Nanobody designs against a SnoaL-like domain-containing protein

Target, a SnoaL-like domain-containing protein from Thioalkalivibrio: MNQDNHAREIALQWIDAVERTARALDHPAHMDLVSKRVRVLGIPGFEAIGYDDWFRQCEHEFKDGVLKDVSYTGLRMRAATDRQIMFQTVERVEANDGTVIRRGLEVVLDKEPDGQWRVLQQRIMPDHEAMHYGLLDAGSSS

Starting nanobody, numbered sequentially rather than by an antibody scheme: EVQLVESGGGVVQPGGSLRLSCVASRIPASLLIMAWYRQTPGNQRDWLATIIFYEPEKYADSVKGRFTVSRDNAKNTVYLQMNSLRPEDTALYYCRDFWNGYWGQGTLVTVSS

Structure prediction before any mutation:
Amino acid sequence: MNQDNHAREIALQWIDAVERTARALDHPAHMDLVSKRVRVLGIPGFEAIGYDDWFRQCEHEFKDGVLKDVSYTGLRMRAATDRQIMFQTVERVEANDGTVIRRGLEVVLDKEPDGQWRVLQQRIMPDHEAMHYGLLDAGSSS
Amino acid sequence: EVQLVESGGGVVQPGGSLRLSCVASRIPASLLIMAWYRQTPGNQRDWLATIIFYEPEKYADSVKGRFTVSRDNAKNTVYLQMNSLRPEDTALYYCRDFWNGYWGQGTLVTVSS
């Protein structure tokens, strides 16, 4: 379907922008990819955390340069409308000491009134769920 | 794997106290979304407590009122203060940098008379 191809293209563009801004340590550009109404799910004890927590975490990581690389693979489109796109992916984070962590994410992008697609929801998947979907291999987590 | 190191485990009598430490060598503890877990043989890791930036810490019902998570920015350390310990608290205790996904190696707590 043309809509499925279009949605996948948008997801890939958002992913590319996330990778570029993180590699450049460009915190303002990175946060422009995140909705002010974002909900981050999967953090135990919290139904969700929001934009301010994302902002503070990334501000520190970018300022201190603790990340060597962030990349995304395994893109799987799950749902799409004209205004929202849901997909799954594997986030790979490499720290400057060579430590590599992979985890499954479920992402909802929202088309905001300015025409930009921003993450509205990000769910950090438990490893067993990500392995069930074939996003992670056994032993991929820490 | 040098990102997080737990310590402070040991053997303690029921009703006793221990303070566990988690040193975050790469990221200052004041800037981390951190959680504590414990694990008994043959079981999944159980969530205990989460500390974040802008909201009160959260606790599992099984430890609420007995355990307190905190951080000391000067020592780059997150703590789990465990009071009124019970034999069922015997487990391997882990800290986790939840935002980045790193786990520590674990520290063993044994509550036994």
């Amino acid at each position: 379907m043309n809509q499925d191809n279009h949605a996948r293209e948008i997801a890939l563009q958002w992913i590319d922008a996330v990778e570029r801004t993180a590699r450049a340590l460009d915190h303002p550009a990175h946060m422009d990819l995140v909705s002010k109404r974002v909900r981050v799910l999967g953090i135990p004890g919290f139904e969700a955390i929001g934009y301010d927590d994302w902002f503070r975490q990334c501000e520190h990581e970018f300022k201190d340069g603790v990340l060597k690389d962030v990349s995304y693979t395994g893109l799987r489109m799950r749902a799409a409308t004209d205004r929202q796109i849901m997909f799954q992916t594997v986030e790979r984070v490499e720290a400057n000491d060579g430590t590599v962590i992979r985890r499954g994410l479920e992402v909802v992008l929202d088309k905001e009134p300015d025409g930009q697609w921003r993450v509205l929801q990000q769910r950090i998947m438990p490893d067993h769920e990500a392995m069930h979907y074939g996003l992670l291999d056994a032993g991929s987590s820490s | 794997e040098v990102q997080l190191v737990e310590s402070g485990g040991g053997v303690v009598q029921p009703g006793g106290s221990l303070r566990l430490s988690c040193v975050a060598s790469r990221i200052p503890a004041s800037l981390l979304i951190m959680a504590w877990y414990r694990q008994t043989p043959g079981n999944q890791r159980d969530w205990l407590a989460t500390i974040i930036f802008y909201e009160p810490e959260k606790y599992a019902d099984s430890v609420k009122g007995r355990f307190t998570v905190s951080r000391d920015n000067a020592k780059n350390t997150v703590y789990l203060q465990m009071n009124s310990l019970r034999p069922e608290d015997t487990a391997l205790y882990y800290c986790r940098d939840f935002w980045n996904g790193y786990w520590g190696q674990g520290t063993l707590v044994t509550v036994s008379s």

Every structure and binding outcome here comes from computation, not experiment.

Design 1 makes the binder edits L31->F, Y54->G, N100->G and Y102->T, and is predicted to grip the target less firmly than its parent, the starting nanobody. In the parent, binder Y54 lies against target D52, D53 and R56, binder N100 hydrogen-bonds to target E61, and binder Y102 rests on target T99 and I101. Binder L31 has no steady partner. Trimming the contacting side chains plausibly costs interface, but the variant has no reliable pose to confirm it. The parent stays.

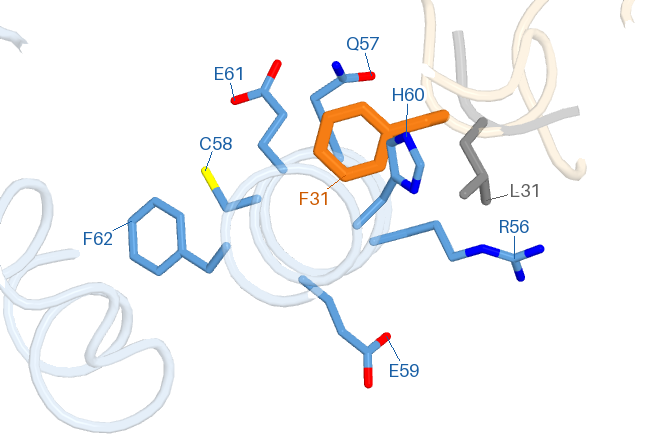
L31->F laid onto the parent's pose near target H60 and E61, with the old side chain gray, the new one orange and target residues blue. Each close-up shows one of several predicted models, with close polar atoms joined by dashes; the description keeps to bonds found in a majority of the models.

Design 2 carries P28->Y, S30->Q, T50->F and Y54->Q, and its modelled hold on the target is far weaker. Binder T50, in CDR2, normally hydrogen-bonds to the backbone of target P44 and sits against target F46. Phenylalanine cannot make that bond and may crowd the loop. The variant cannot be placed with confidence, so no single edit takes the blame, and all are dropped.

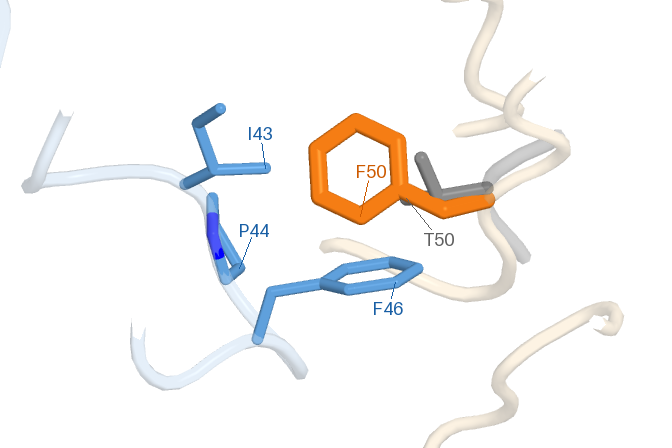
T50->F beside target I43, P44 and F46.

With W99->S in place, design 3 underperforms the parent in predicted binding. The CDR3 tryptophan fits against target V40, W54 and Q57, with a backbone hydrogen bond to target R103. Serine only grazes target I101, R102 and R103, and the binder shifts, losing the contact between its F53 and target R56. Position 99 appears to need a side chain long enough to fill this site. The tryptophan stays.

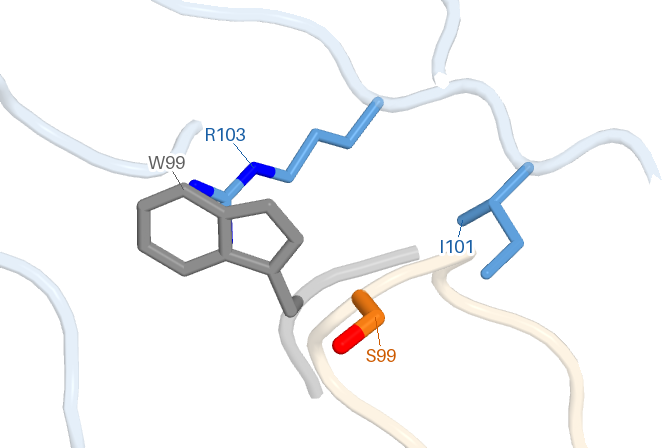
W99->S near target I101 and R103, with the parent laid onto the new pose.

Model output for design 4, S30->T: improved binding to the target. The CDR1 serine has no lasting contact, whereas threonine settles against target E61. The added methyl group probably supplies some packing surface while the hydroxyl is preserved. This design becomes the parent.

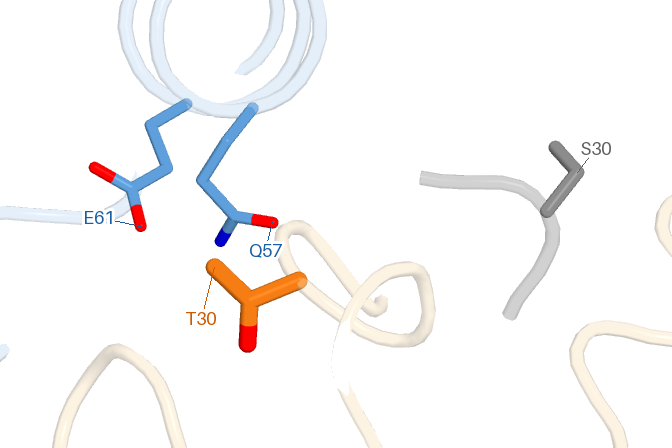
S30->T near target Q57 and E61, with the parent laid onto the new pose.

In design 5, L31->P with K58->R yields a binder expected to grip less firmly than the parent. Binder R58 keeps the lysine's packing on target G45 and F46 and adds a hydrogen bond to the G45 backbone. Binder P31 brushes target H60, to which binder T30 gains a backbone hydrogen bond. These gains do not explain the decline, though proline may constrain CDR1 unfavorably. Neither edit is kept.

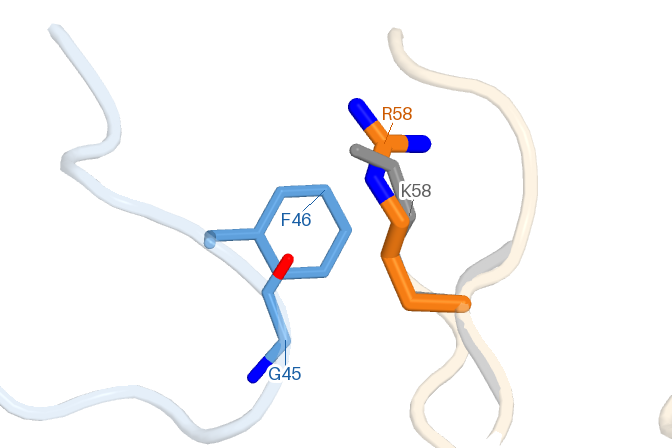
K58->R beside target G45 and F46.

Design 6 pairs F53->Y with W99->M, and its predicted hold is stronger. Where binder F53 leans only on target R56, the tyrosine lies along the target helix at R56, Q57 and H60, hydrogen-bonds to Q57 and makes a backbone hydrogen bond with target D53. Binder M99 retains the tryptophan's contacts with target W54, Q57 and R103 and also reaches target I124, although binder F98 loses its backbone bond to R103. A more polar ring may suit the polar helix, and flexible methionine may fit its site more easily, but their contributions cannot be separated. Both go into the new parent.

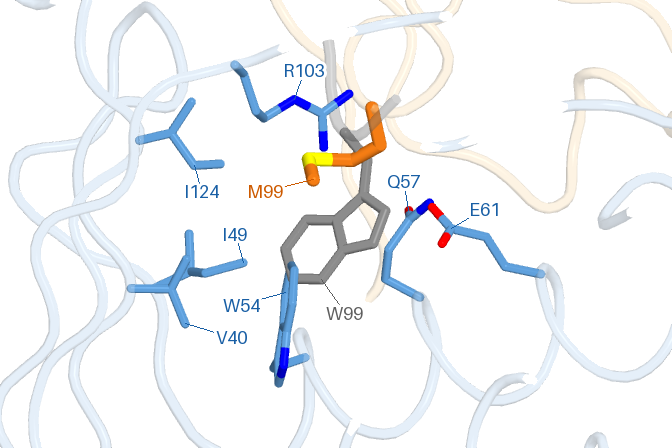
W99->M among target W54, Q57, R103 and I124.

With I52->T and F98->P in place, design 7 falls far below the parent in computed binding. Binder I52 spans target F46, I49 and D53, while the smaller, polar threonine reaches only F46. Proline at binder position 98 still meets target I43 and P44, yet the pose moves and binder M99 comes away from target W54. Lost hydrophobic bulk in CDR2 or a stiffened CDR3 backbone could be responsible. The parent stands.

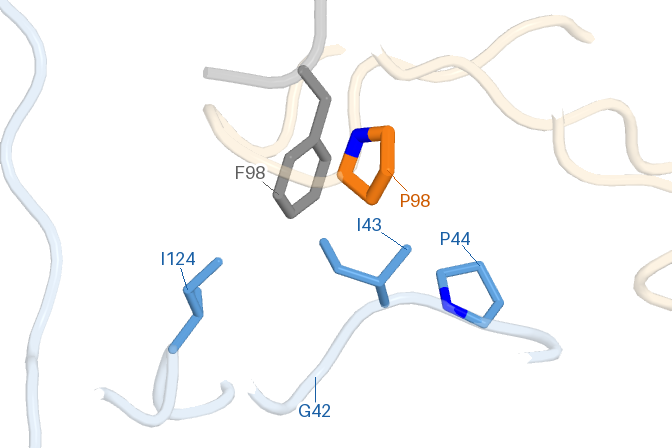
F98->P beside target G42, I43, P44 and I124.

Model output for design 8, I52->L: impaired binding. Leucine keeps target F46 and I49 but gives up target D53. The binder also shifts, parting its I27, L31 and I33 from target V66, H60 and Q57, respectively. Since the two side chains match in size and are both hydrophobic, the branching of isoleucine seems to matter. The edit is discarded.

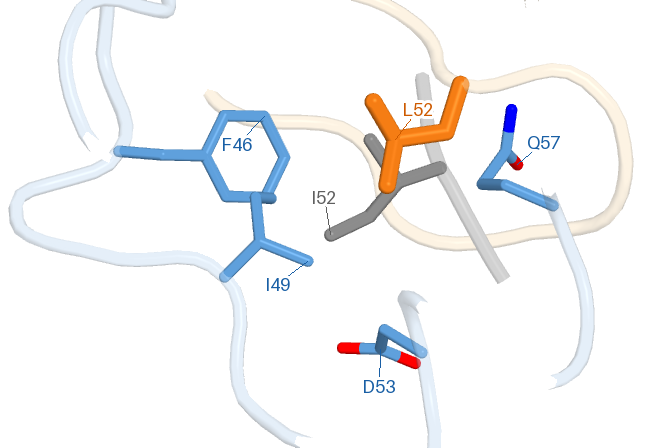
I52->L near target F46, I49, D53 and Q57.

In design 9, T50->K with M99->H gives a binder predicted to grip far less firmly, and no dependable pose emerges. Lysine puts a long, charged chain where the parent's threonine bonds to the backbone of target P44. Histidine puts a rigid polar ring where methionine fits between target W54, Q57 and I124. Either could disrupt the fit, and neither is carried forward.

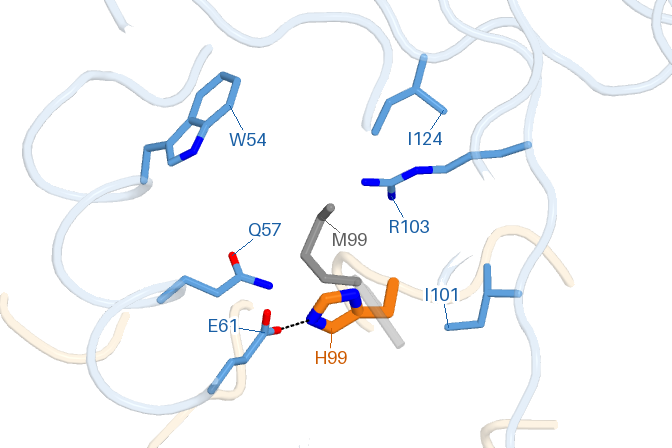
M99->H among target W54, Q57, E61, R103 and I124.

Design 10 combines T50->I, Y53->W, Y54->H and E55->R, and its modelled hold is much weaker. Binder R55 replaces a like-charge approach to target D53 with a salt bridge, which looks favorable in isolation. However, binder I50 loses the hydrogen bond to target P44, binder W53 loses the one to target Q57 and rests only on H60, and binder H54 keeps only packing against target R56. The lost CDR2 interactions probably outweigh the new charge pair. The parent is unchanged.

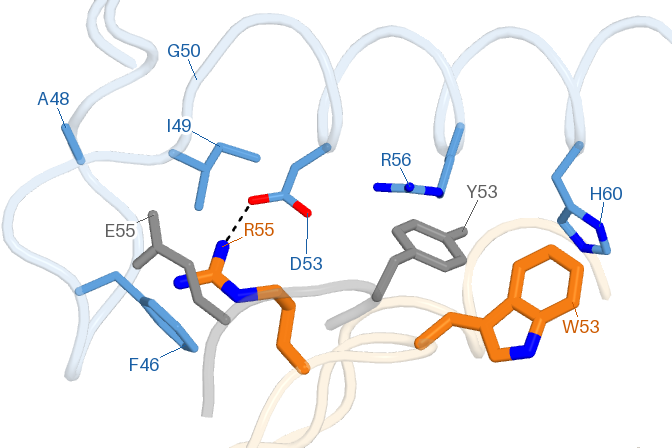
Y53->W and E55->R near target F46, D53, R56 and H60.

With N100->Y in place, design 11 is predicted to outperform the parent. The CDR3 asparagine by now only skims target E61, I101 and R103. Tyrosine hydrogen-bonds to target E61 and packs against it and target V66, V93 and A95, while binder Y102 gains a hydrogen bond to target D97. The longer side chain appears to bridge a gap, serving polar and nonpolar neighbors together. This becomes the parent.

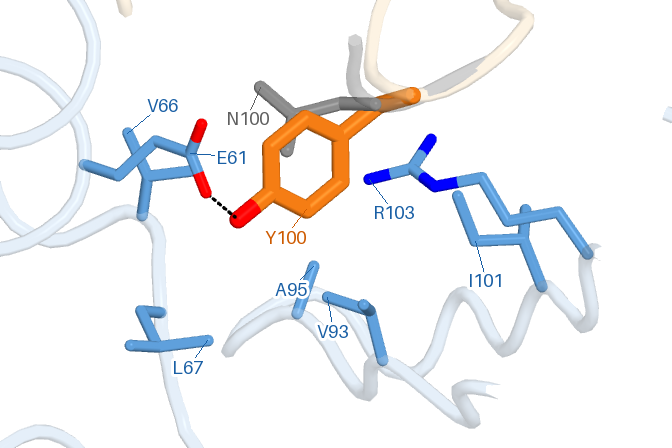
N100->Y among target E61, V66, V93 and A95.

Model output for design 12, I52->L on the new parent: impaired binding. This time leucine keeps the isoleucine's partners, target F46, I49 and D53. The losses lie elsewhere, as binder Y53 gives up its packing and backbone bond with target D53, and binder L31 leaves target H60. Together with design 8, this suggests that isoleucine's shape helps seat other binder residues. Isoleucine stays.

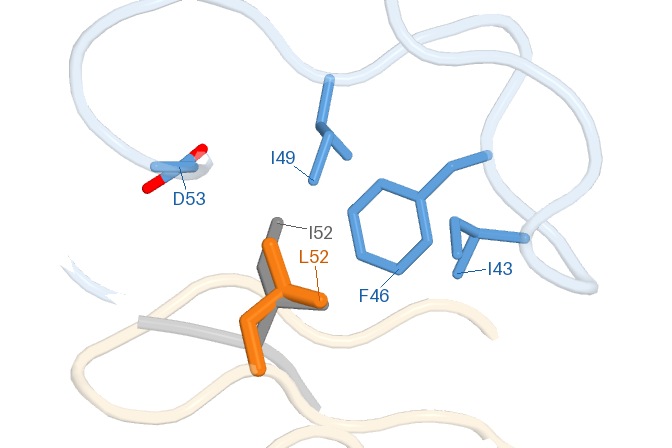
I52->L near target I43, F46, I49 and D53.

In design 13, Y54->Q yields a binder computed to grip less firmly than the parent. Glutamine preserves the packing and backbone hydrogen bond with target D53 but no longer covers target D52 and R56, and binder E55 loses its own backbone bond to D53. The flexible amide seems to offer nothing in exchange for the ring's broad contact with the helix. The edit is dropped.

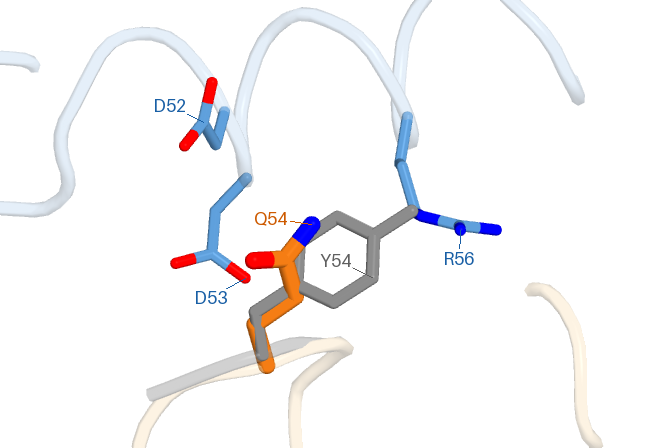
Y54->Q beside target D52, D53 and R56.

In design 14, the Y54->E variant, the predicted hold is weaker. Glutamate hardly reaches target D53 and loses the tyrosine's other contacts, and binder Y53 loses its backbone bond to the same aspartate. A negative charge facing target D52 and D53 is probably repelled, adding to the cost of removing the ring. The parent is retained.

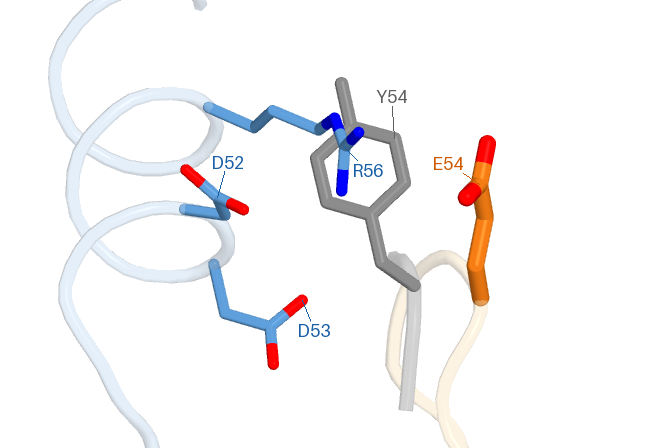
Y54->E beside target D52, D53 and R56.

With L32->F and E55->Y in place, design 15 greatly underperforms the parent in modelled binding. In the parent, binder L32 just brushes target H60, and binder E55 has a backbone hydrogen bond with target D53 despite their like charges. The aromatic replacements may be too bulky, but without a trustworthy pose the cause remains open. Both are rejected.

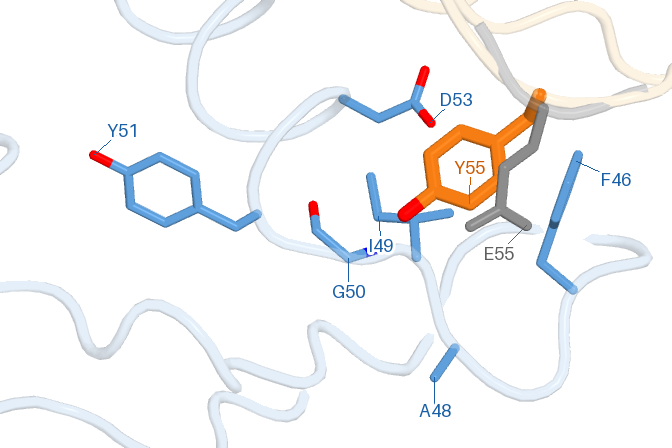
E55->Y laid onto the parent's pose near target F46, I49 and D53.

Model output for design 16, with L31->H, L32->P, P56->Y and F98->S: severely impaired binding. The parent's F98 covers a largely nonpolar patch of target G42, I43, P44 and I124, and its L31 lies on target H60 and D64, while binder L32 and P56 make only glancing contact. Losing the phenyl ring is a plausible cause, as is a proline in CDR1, but the variant has no credible pose. The parent stays.

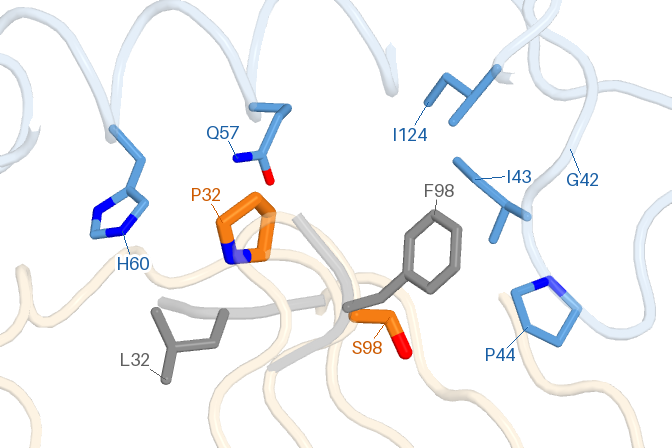
F98->S and L32->P laid onto the parent's pose near target I43, P44, H60 and I124.

In design 17, L32->G, Y54->S, M99->R and Y100->R yield a binder predicted to grip more firmly than the parent. Binder R99 still lies against target W54 and Q57 and adds salt bridges to target E61 and E91, despite sitting near the like charge of target R103. Binder R100 packs against target H60 and V66 and forms a salt bridge with target D64. Arginine seems to suit both sites because its long stem preserves packing while its tip reaches acidic groups.

In the same design, binder G32 makes a backbone hydrogen bond with target H60, binder T30 gains bonds to target H60 and D64, and binder I33 gains one to target Q57, as though removing the leucine lets CDR1 draw closer. Binder S54 gives up the ring's packing but keeps the backbone bond and adds a side-chain hydrogen bond to target D53, which neither glutamine nor glutamate makes. No edit is tested alone, so the gain belongs to the set, and all are kept.

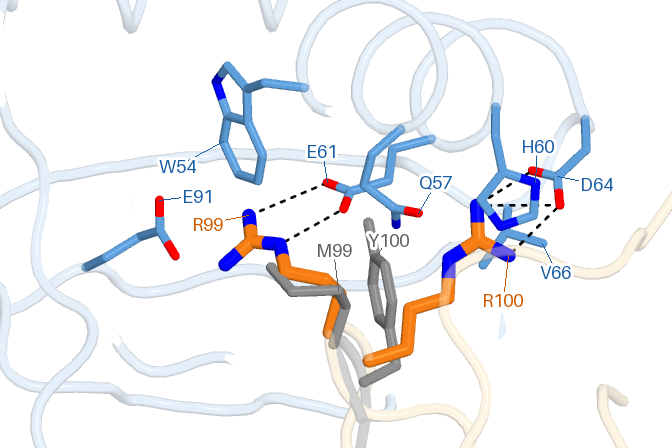
M99->R and Y100->R among target W54, Q57, E61, D64 and E91.

Design 17 is the best overall, with a confidently modelled interface and far better predicted binding than the start. It carries S30->T, L32->G, F53->Y, Y54->S, W99->R and N100->R.

Final sequence: EVQLVESGGGVVQPGGSLRLSCVASRIPATLGIMAWYRQTPGNQRDWLATIIYSEPEKYADSVKGRFTVSRDNAKNTVYLQMNSLRPEDTALYYCRDFRRGYWGQGTLVTVSS

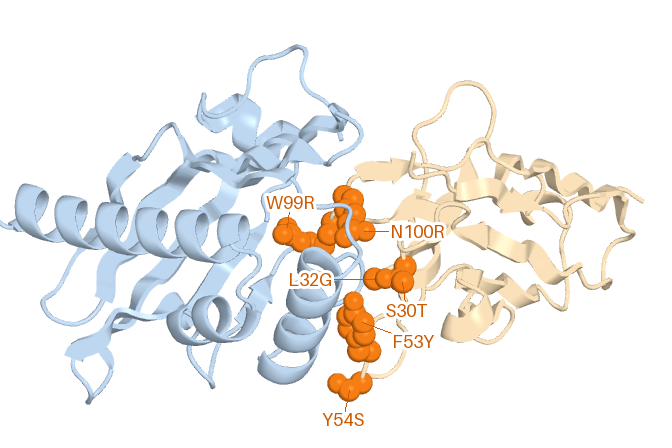
The whole final complex, with the target pale blue, the binder pale orange and side chains that differ from the start as orange spheres.

The predictions favor a binder that covers the target's largely nonpolar stretch from G42 to I49. Binder W47, T50, I52, K58 and F98 do this, with a small hydrogen-bonding residue at 50, isoleucine rather than leucine at 52 and an aromatic ring at 98. Along the target's polar face from D53 to D64, they favor hydrogen bonding, supplied by threonine at binder position 30 and, as parts of combined edits, glycine at 32 and tyrosine at 53. Binder position 54 works as tyrosine or, in the final combination, serine. Positions 99 and 100 do best with long side chains, and the best design has arginines there that reach target E61, E91 and D64.

The predictions disfavor serine at binder position 99, leucine at 52, and glutamine or glutamate at 54. Every design that replaces binder T50 or F98 fares far worse, and every design that introduces a proline falls behind, though these edits always come with others. A new hydrogen bond or salt bridge does not by itself ensure better predicted binding, so each needs weighing against what the surrounding loop gives up.